# A helical minibinder for a sigma-70 family sigma factor

This site posed a problem of mixed chemistry: aromatic and aliphatic side chains lay interspersed with lysines and arginines, so a binder had to cover oily surface while accommodating nearby positive charges. The target was a sigma-70 family RNA polymerase sigma factor from candidate phyla bacteria, and the binder was a 77-residue miniprotein. All structures, and all gains, losses and neutral effects described here, were estimated by computation and not measured.

Target sequence: MATTQFHSMNDTAPQNFDVDALVLRAQEGDKDAFARLYDHFFDRIYRYVYFRVAPSEVDDLVEIVFIKAWINLEKYEKRDVQFSAWVFKIAHNIVIDHRRSHRPLSEITEELEDSSEKAAPKVLTEKSMTSDLVREAVDHLKEPYRQVVTLKFLIGLSNTEIAEIMNEREGNVRVLQFRALKELKVLLQEKGVQPEFL

Starting binder sequence: DDEEKFYEALDSANPPVGGIVIDYAKSGGSVKELLRVVKRILKSFFRDNVDDEDPEETEILIEAMLALAKALYDFLQ

The predicted pose of the binder on its target:
């Protein structure tokens, strides 16, 4: 219809990007509609996978997420779940299956740190080292704490969206969120991450 | 149950820390300014929405959220 209008910074009007319409077109085989869905979700899915698997595996798993989304798109039903939640459920399952088949990120990171110190030291900034420790602490969280922390704070999803992804009530999502943060605090303290380093 | 009351008070007012970080990173804001802003928002949130019976626990939760915000900011660079 009309092209995107970049008007109204304070508006609550419907967005010009209509996920549901693109999904219907993509379900009919419109590859351009799926490409637009891909572009819309790529950064969030990439970020989700980045914080949960080893760096060398991120690109491959992100690709698998979108391949599975495309292959299974005809099975998607909006009345059952929002499309964003459906894509994140695919991403979650792929990450979980990957972790069951491979060593946890925390073990890989520790092993690489030892090797890098001896074989090929990488230039690390103070900023990079702190973020690596936070990423490692998140990796040490048990499910469902790791999932809720990632979706809420690293992806930025609403509690409603997270509840849908995790098949939880919103009230339980909030409880899981704060319990996960308490556990994360303990892990961060064990790794020496202090307020002044932030 | 004090824990249940705590979570009920947060029911309607979860701060959108992830969204704030993303907007700041895209706008070119500095990490120090981001963390200062996020800390102020989180302190205001806990003050306004939570019974502060354990200020040490509140501060530690804020610190965990700030660590996550920094990690996200660094990723977006």
């Amino acid at each position: 219809m009309a092209t995107t209008q970049f008007h109204s910074m304070n508006d609550t009007a419907p967005q010009n990007f209509d996920v549901d319409a693109l999904v219907l077109r993509a379900q009919e085989g419109d590859k351009d509609a799926f490409a637009r869905l891909y572009d819309h979700f790529f950064d969030r899915i990439y970020r989700y996978v980045y914080f949960r698997v080893a760096p060398s595996e991120v690109d491959d798993l992100v690709e698998i997420v979108f391949i599975k989304a495309w292959i299974n798109l005809e099975k998607y039903e909006k009345r059952d779940v929002q499309f964003s939640a459906w894509v994140f459920k695919i991403a979650h399952n792929i990450v979980i299956d990957h972790r069951r088949s491979h060593r946890p990120l925390s073990e890989i990171t520790e092993e690489l740190e030892d090797s890098s110190e001896k074989a090929a030291p990488k230039v690390l900034t103070e900023k990079s080292m702190t973020s690596d420790l936070v990423r490692e602490a998140v990796d040490h969280l048990k499910e469902p704490y790791r999932q809720v922390v990632t979706l809420k704070f690293l992806i930025g999803l609403s509690n409603t969206e997270i509840a849908e992804i995790m098949n939880e009530r919103e009230g339980n999502v909030r409880v899981l969120q704060f319990r996960a943060l308490k556990e994360l605090k303990v892990l961060l303290q064990e790794k020496g991450v202090q307020p002044e380093f932030l | 149950d004090d824990e249940e009351k705590f979570y009920e008070a947060l029911d309607s007012a979860n701060p959108p820390v992830g969204g704030i970080v993303i907007d700041y990173a895209k706008s070119g804001g500095s990490v120090k300014e981001l963390l200062r802003v996020v800390k102020r928002i989180l302190k205001s949130f806990f003050r306004d929405n939570v019974d502060d019976e354990d200020p040490e626990e509140t501060e530690i939760l804020i610190e965990a959220m700030l660590a996550l915000a920094k990690a996200l900011y660094d990723f977006l660079q």

A script chose the swaps. Each candidate was built from, and compared with, the parent sequence, meaning the best design up to that point.

## Helix 3 and the target's hydrophobic surface

The first candidate swapped L to W at position 61, in binder helix 3, where leucine rested against the target's F178, L181 and K182. This was predicted to be strongly deleterious. No reliable bound arrangement emerged, possibly because the indole was too bulky for the space.

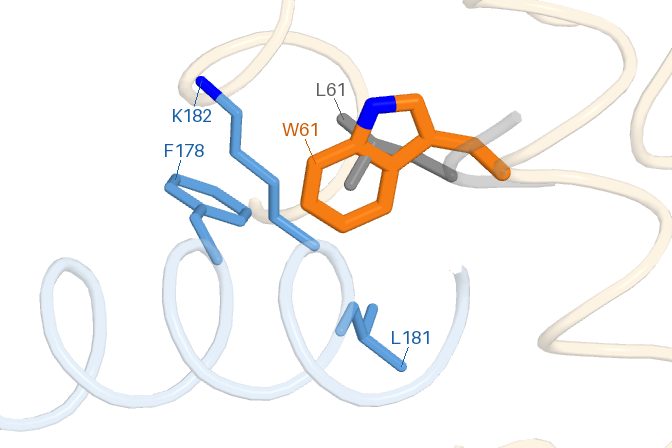
L to W at position 61 beside target F178, L181 and K182, with the old side chain gray, the new one orange and target residues blue. In every panel, a dashed line is a polar contact in that particular model; the text goes by what most predictions agree on, which may be fewer bonds.

E to D at position 3 came with L to V at position 68. Binder E3 had no consistent target partner, whereas L68 sat among the target's V149, F153, L154 and L184. The pair ranked lower, and its placement was uncertain. Valine's shorter reach and weaker helix preference may have mattered, though neither swap was isolated.

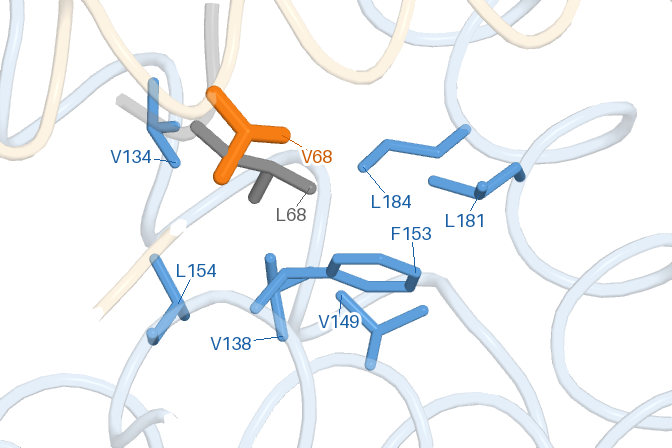
L to V at position 68, with target V149, F153, L154 and L184.

Another candidate combined N to E at position 14 with L to W at position 72. The asparagine grazed target K152 and N159, and the leucine met target R47 and L154. Together the swaps were computed to be very unfavorable. Without a dependable model of the complex, neither crowding by tryptophan nor the added charge could be singled out.

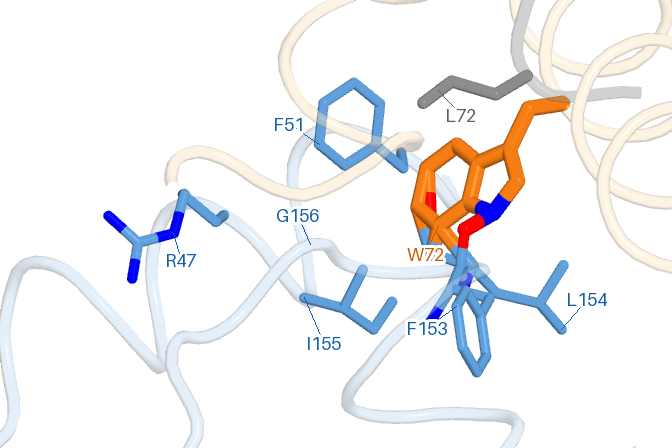
L to W at position 72, near target R47, F51, F153 and L154.

I to D at position 60 and M to F at position 65 altered residues that touched target K185 and the target's F153 and L181, respectively. The combination was expected to hurt, and it could not be placed reliably. Aspartate gave up nonpolar surface, while phenylalanine replaced a flexible chain with a rigid ring; either might have spoiled the fit.

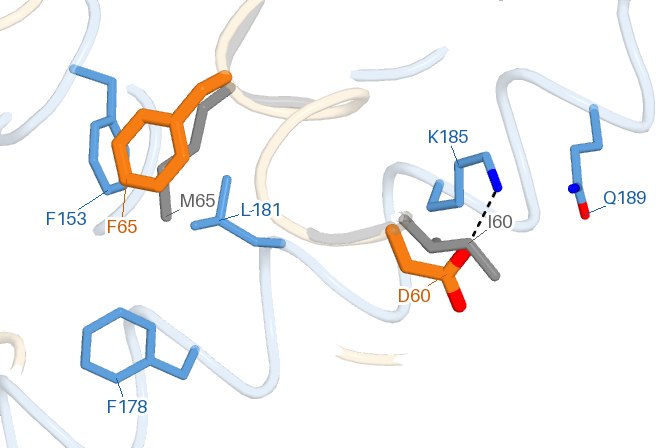
M to F at position 65 and I to D at position 60, with target F153, L181 and K185.

L to R at position 68, made alone, replaced the leucine nestled against target V149, F153, L154 and L184. It ranked far lower, with no trustworthy binding geometry. This nonpolar pocket probably required a close hydrophobic fit, and offered little to compensate for burying a charge.

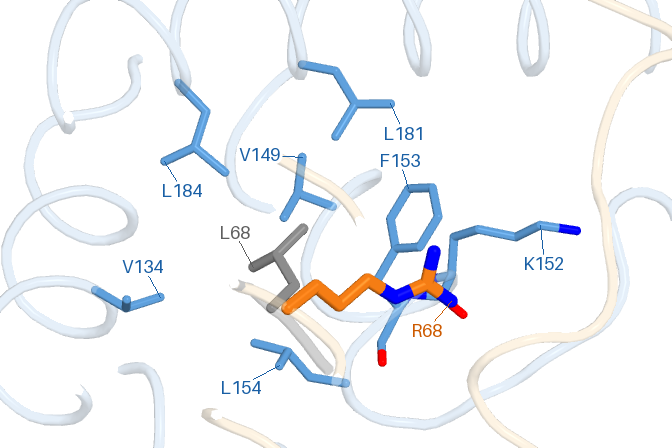
L to R at position 68, laid onto the earlier design's pose, among target V149, F153, L154 and L184.

L to Y at position 61 revisited the leucine beside target F178, L181 and K182. The swap was predicted to be deleterious, though less severely than tryptophan, and again left the docking uncertain. Both results suggested that this spot suited a compact aliphatic side chain better than a large ring.

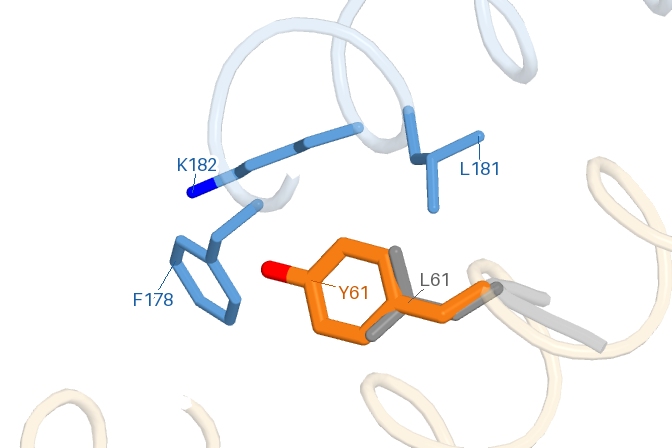
L to Y at position 61, with target F178, L181 and K182.

The next candidate carried E to Q at position 3, I to W at position 60 and F to W at position 75. E3 had no regular partner, I60 leaned on target K185, and F75 lay against target Y46, R47, Y50 and F51. It ranked lower and yielded no credible complex. Added bulk at either tryptophan was a possible cause.

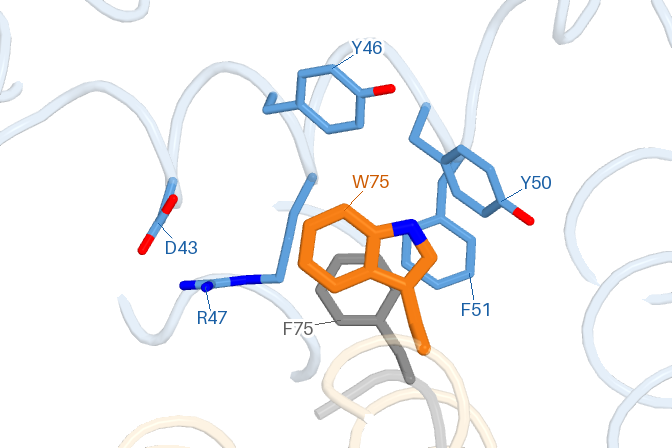
F to W at position 75, beside target Y46, R47, Y50 and F51.

Y to S at position 7 was paired with L to F at position 68. The tyrosine, in helix 1, covered target V175 and F178, while the leucine occupied the pocket around target F153. The pair was expected to hurt badly, and no convincing arrangement was found. Serine removed aromatic surface and phenylalanine may have fitted the pocket poorly, but their effects were inseparable.

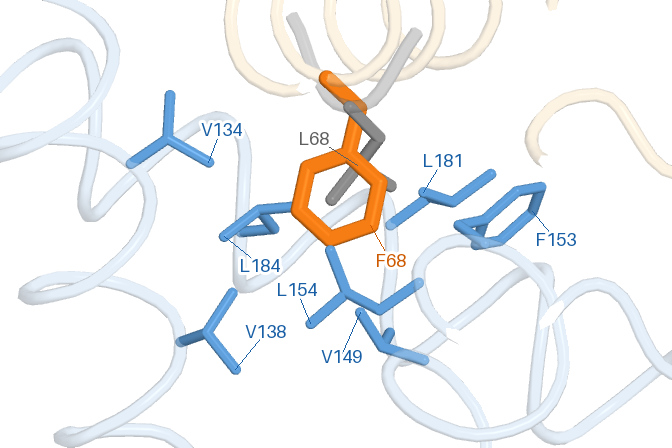
L to F at position 68, among target V149, F153, L154 and L184.

L to S at position 68, K to E at position 70 and Q to R at position 77 were made together. Besides the pocket leucine, these replaced a lysine touching target T130 and a terminal glutamine brushing target K127. The result was computed to be highly unfavorable, with the binder's position unresolved. Serine could have left the pocket underfilled, although the charge changes might also have contributed.

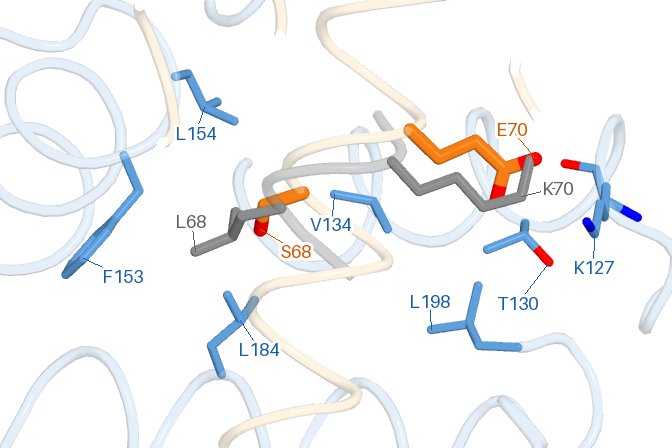
L to S at position 68 and K to E at position 70, with target T130, F153, L154 and L184.

## The edge near the target's C terminus

E to D at position 63 accompanied A to I at position 67. The glutamate touched target P195, and the alanine scarcely reached target V134 and L188. This candidate was predicted to be beneficial and became the parent sequence. D63 kept the P195 contact and formed a salt bridge with target K185, while I67 met target L188, V193 and P195. Binder A71 also reached target T130, although D74 lost its hydrogen bond to target S131. Fuller hydrophobic coverage and the new charge pair were both plausible contributors.

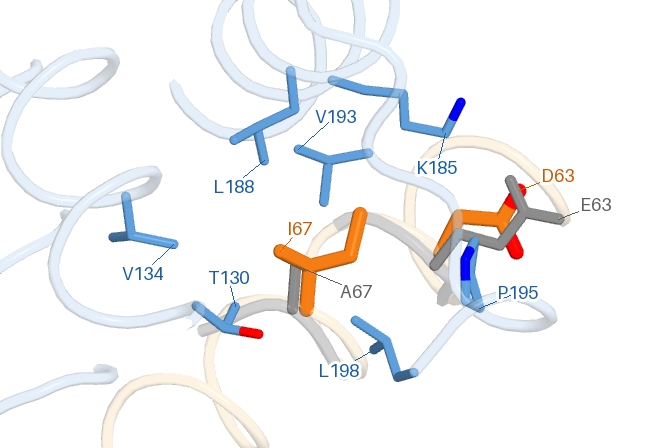
A to I at position 67 and E to D at position 63, with target K185, L188, V193 and P195.

## Helix 2 and the helix termini

F to E at position 45 changed a helix 2 residue with no persistent target contact. The candidate ranked far higher and was carried forward. E45 did not engage the target either. Elsewhere, binder L10 gained contacts with target F178 and L181, D11 formed a salt bridge with target K152, and L72 lost target L154. The effect seemed indirect, perhaps a change in how the helices settled, and the contacts did not establish its cause.

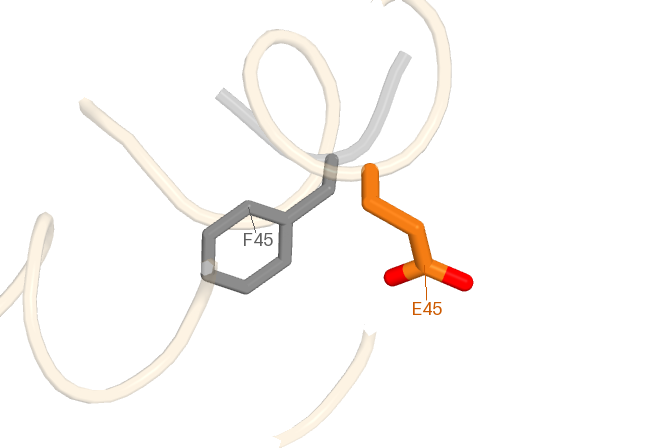
F to E at position 45, with no target residue close enough to be drawn.

P to R at position 16, D to E at position 74 and F to Y at position 75 came next. P16 had no stable partner, D74 only skimmed target T130 and S131, and F75 lay against target Y46, R47, Y50 and F51. The set was computed to be favorable, and all three swaps entered the parent sequence.

E74 contacted target M129 and T130, hydrogen bonding to T130 and to the backbone of T130 and S131. Y75 kept the phenylalanine's partners, and R16 lightly touched target H7. Binder P15 gained target Q5, while N14 and L35 lost side-chain packing with target K152 and L198, respectively. Glutamate's longer reach offered a likely explanation, but no swap was tested separately.

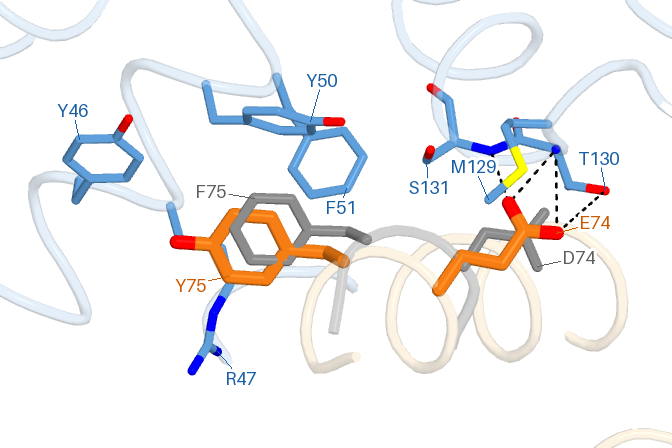
F to Y at position 75 and D to E at position 74, with target Y46, R47, Y50, F51, M129, T130 and S131.

V to P at position 31 and I to V at position 41 both changed helix 2 residues without lasting target contacts. The pair was predicted to be neutral, so the parent sequence stayed. Neither new residue engaged the target, consistent with tolerated changes away from the interface.

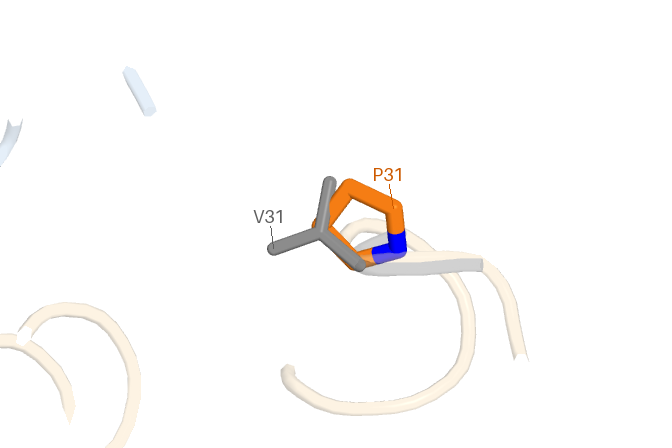
V to P at position 31, with no target residue near enough to show.

A further candidate made G to I at position 19, F to H at position 46 and N to E at position 49. The glycine lay just within reach of target F6 and H7; the other two had no steady partners in this parent sequence. It was expected to hurt greatly. None of the new residues held a target contact. Binder L61 gained target K182, but L10 lost target L181, P15 lost target Q5, and N14 lost its hydrogen bond to the target's K152 backbone. The scattered losses suggested a shift within the binder.

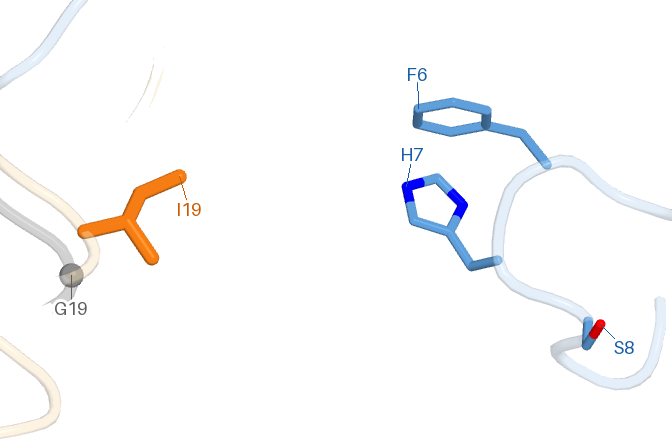
G to I at position 19, near target F6, H7 and S8.

## Helix 1 and its neighbors

E to K at position 8, D to Y at position 23 and E to F at position 57 replaced acidic residues. E8 formed a salt bridge with target R174, D23 grazed target S8 and M9, and E57 touched target F178 while pairing with K182. The candidate ranked much lower. K8 and Y23 had no regular partners, and F57 kept only nonpolar contact with K182. Binder E4 also lost its bridge to R174, and E3 and P15 lost target F178 and Q5, respectively. Removing negative charge opposite basic residues was the likely cost.

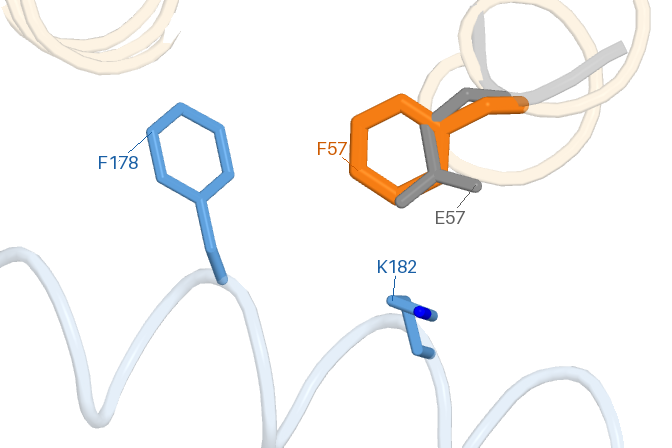
E to F at position 57, beside target F178 and K182.

F to Y at position 6 added a hydroxyl to a binder ring resting on target F178. It was computed to make essentially no difference and was not kept. Y6 preserved that contact, and binder Y75 gained a hydrogen bond to the target's R47 backbone. Either ring apparently supplied the needed surface.

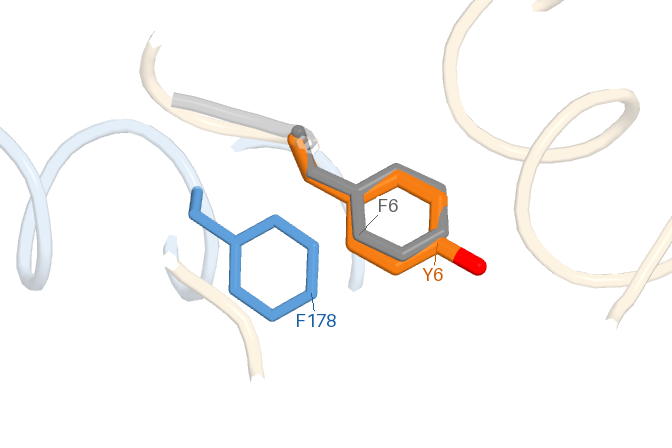
F to Y at binder position 6, against target F178.

P to L at position 15, R to Q at position 16 and G to V at position 18 were combined. P15 touched target Q5 and made a backbone hydrogen bond with target H7, while R16 and G18 brushed target H7 and F6, respectively. The set was predicted to be deleterious. L15 now skimmed target G156 and S158, V18 met target G156, and Q16 had no steady partner. Binder D11, N14 and Y75 gained contacts, but E4 and D11 lost their salt bridges to target R174. Replacing proline and glycine may have reshaped this segment and displaced helix 1.

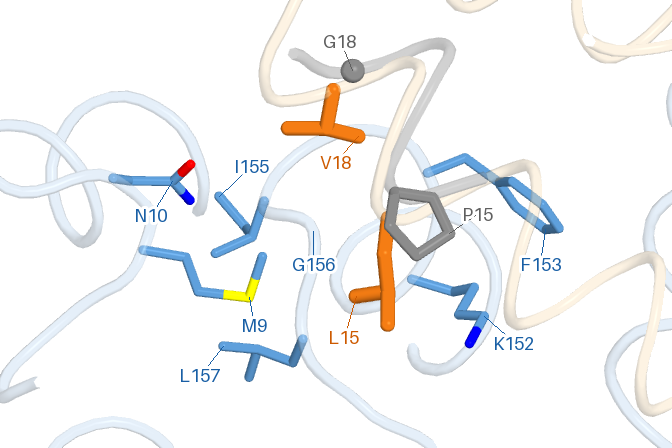
P to L at position 15 and G to V at position 18, with target M9, K152, F153 and G156.

F to H at position 46 was then made alone, at a binder residue that had touched target F178 in the starting design but no longer did so consistently. It was computed to be strongly unfavorable. H46 made no steady target contact. Binder L61 and E74 gained contacts, but E4, F6 and Y7 lost theirs with target R174, F178 and V175, respectively. The phenylalanine probably supported helix 1 from within the binder, and its loss could also have explained the earlier candidate containing H46.

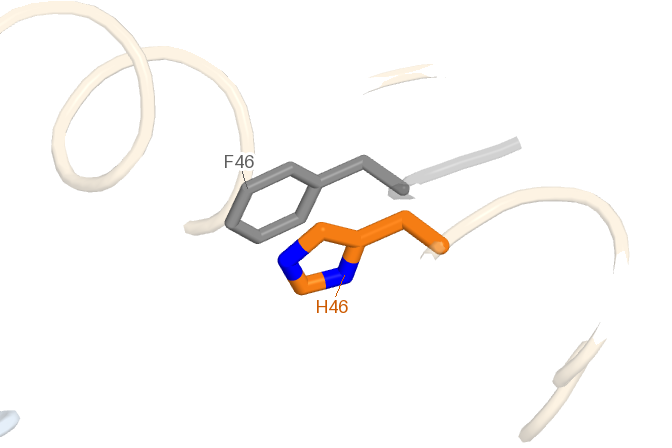
F to H at position 46, with no target residue close enough to appear.

## What the predictions favored at this site

The best design ranked far higher than the start and had a confidently predicted interface. It carried R16, E45, D63, I67, E74 and Y75.

Final binder sequence: DDEEKFYEALDSANPRVGGIVIDYAKSGGSVKELLRVVKRILKSEFRDNVDDEDPEETEILIDAMLILAKALYEYLQ

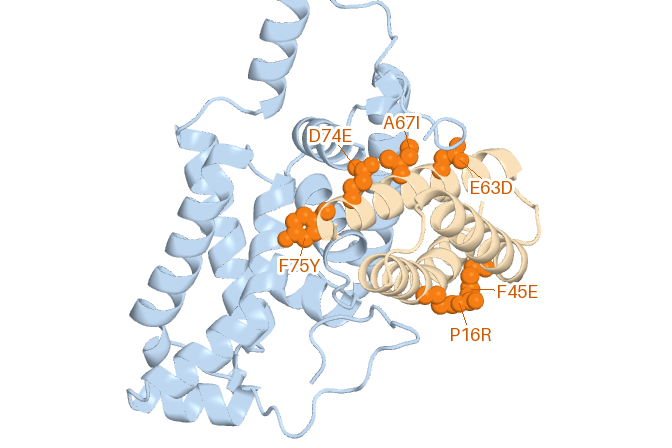
The whole final complex, with the target pale blue, the binder pale orange and side chains that differ from the start as orange spheres.

The predictions favored a hydrophobic face on binder helix 3, with leucine at 61 against target F178 and L181, and leucine at 68 among target V149, F153, L154 and L184. Methionine at 65 and isoleucine at 67 extended that face, the latter toward target L188, V193 and P195. At 75, phenylalanine or tyrosine covered the patch around target Y50. On helix 1, an aromatic ring at 6, tyrosine at 7 and leucine at 10 surrounded target F178.

Around this core, the models favored acidic binder residues: 4, 8 and 11 toward target R174, 11 also toward K152, 57 toward K182 and 63 near K185. Glutamate at 74 reached the target's backbone at T130 and S131. Away from the interface, glutamate was preferred to phenylalanine at binder position 45.

The clearest things to avoid were large aromatics at binder position 61, arginine at 68 and histidine at 46. Other replacements at 68, added tryptophans, removal of the acids at 8, 23 and 57, and changes to P15 and G18 were disfavored only in combinations, so those cautions were less certain.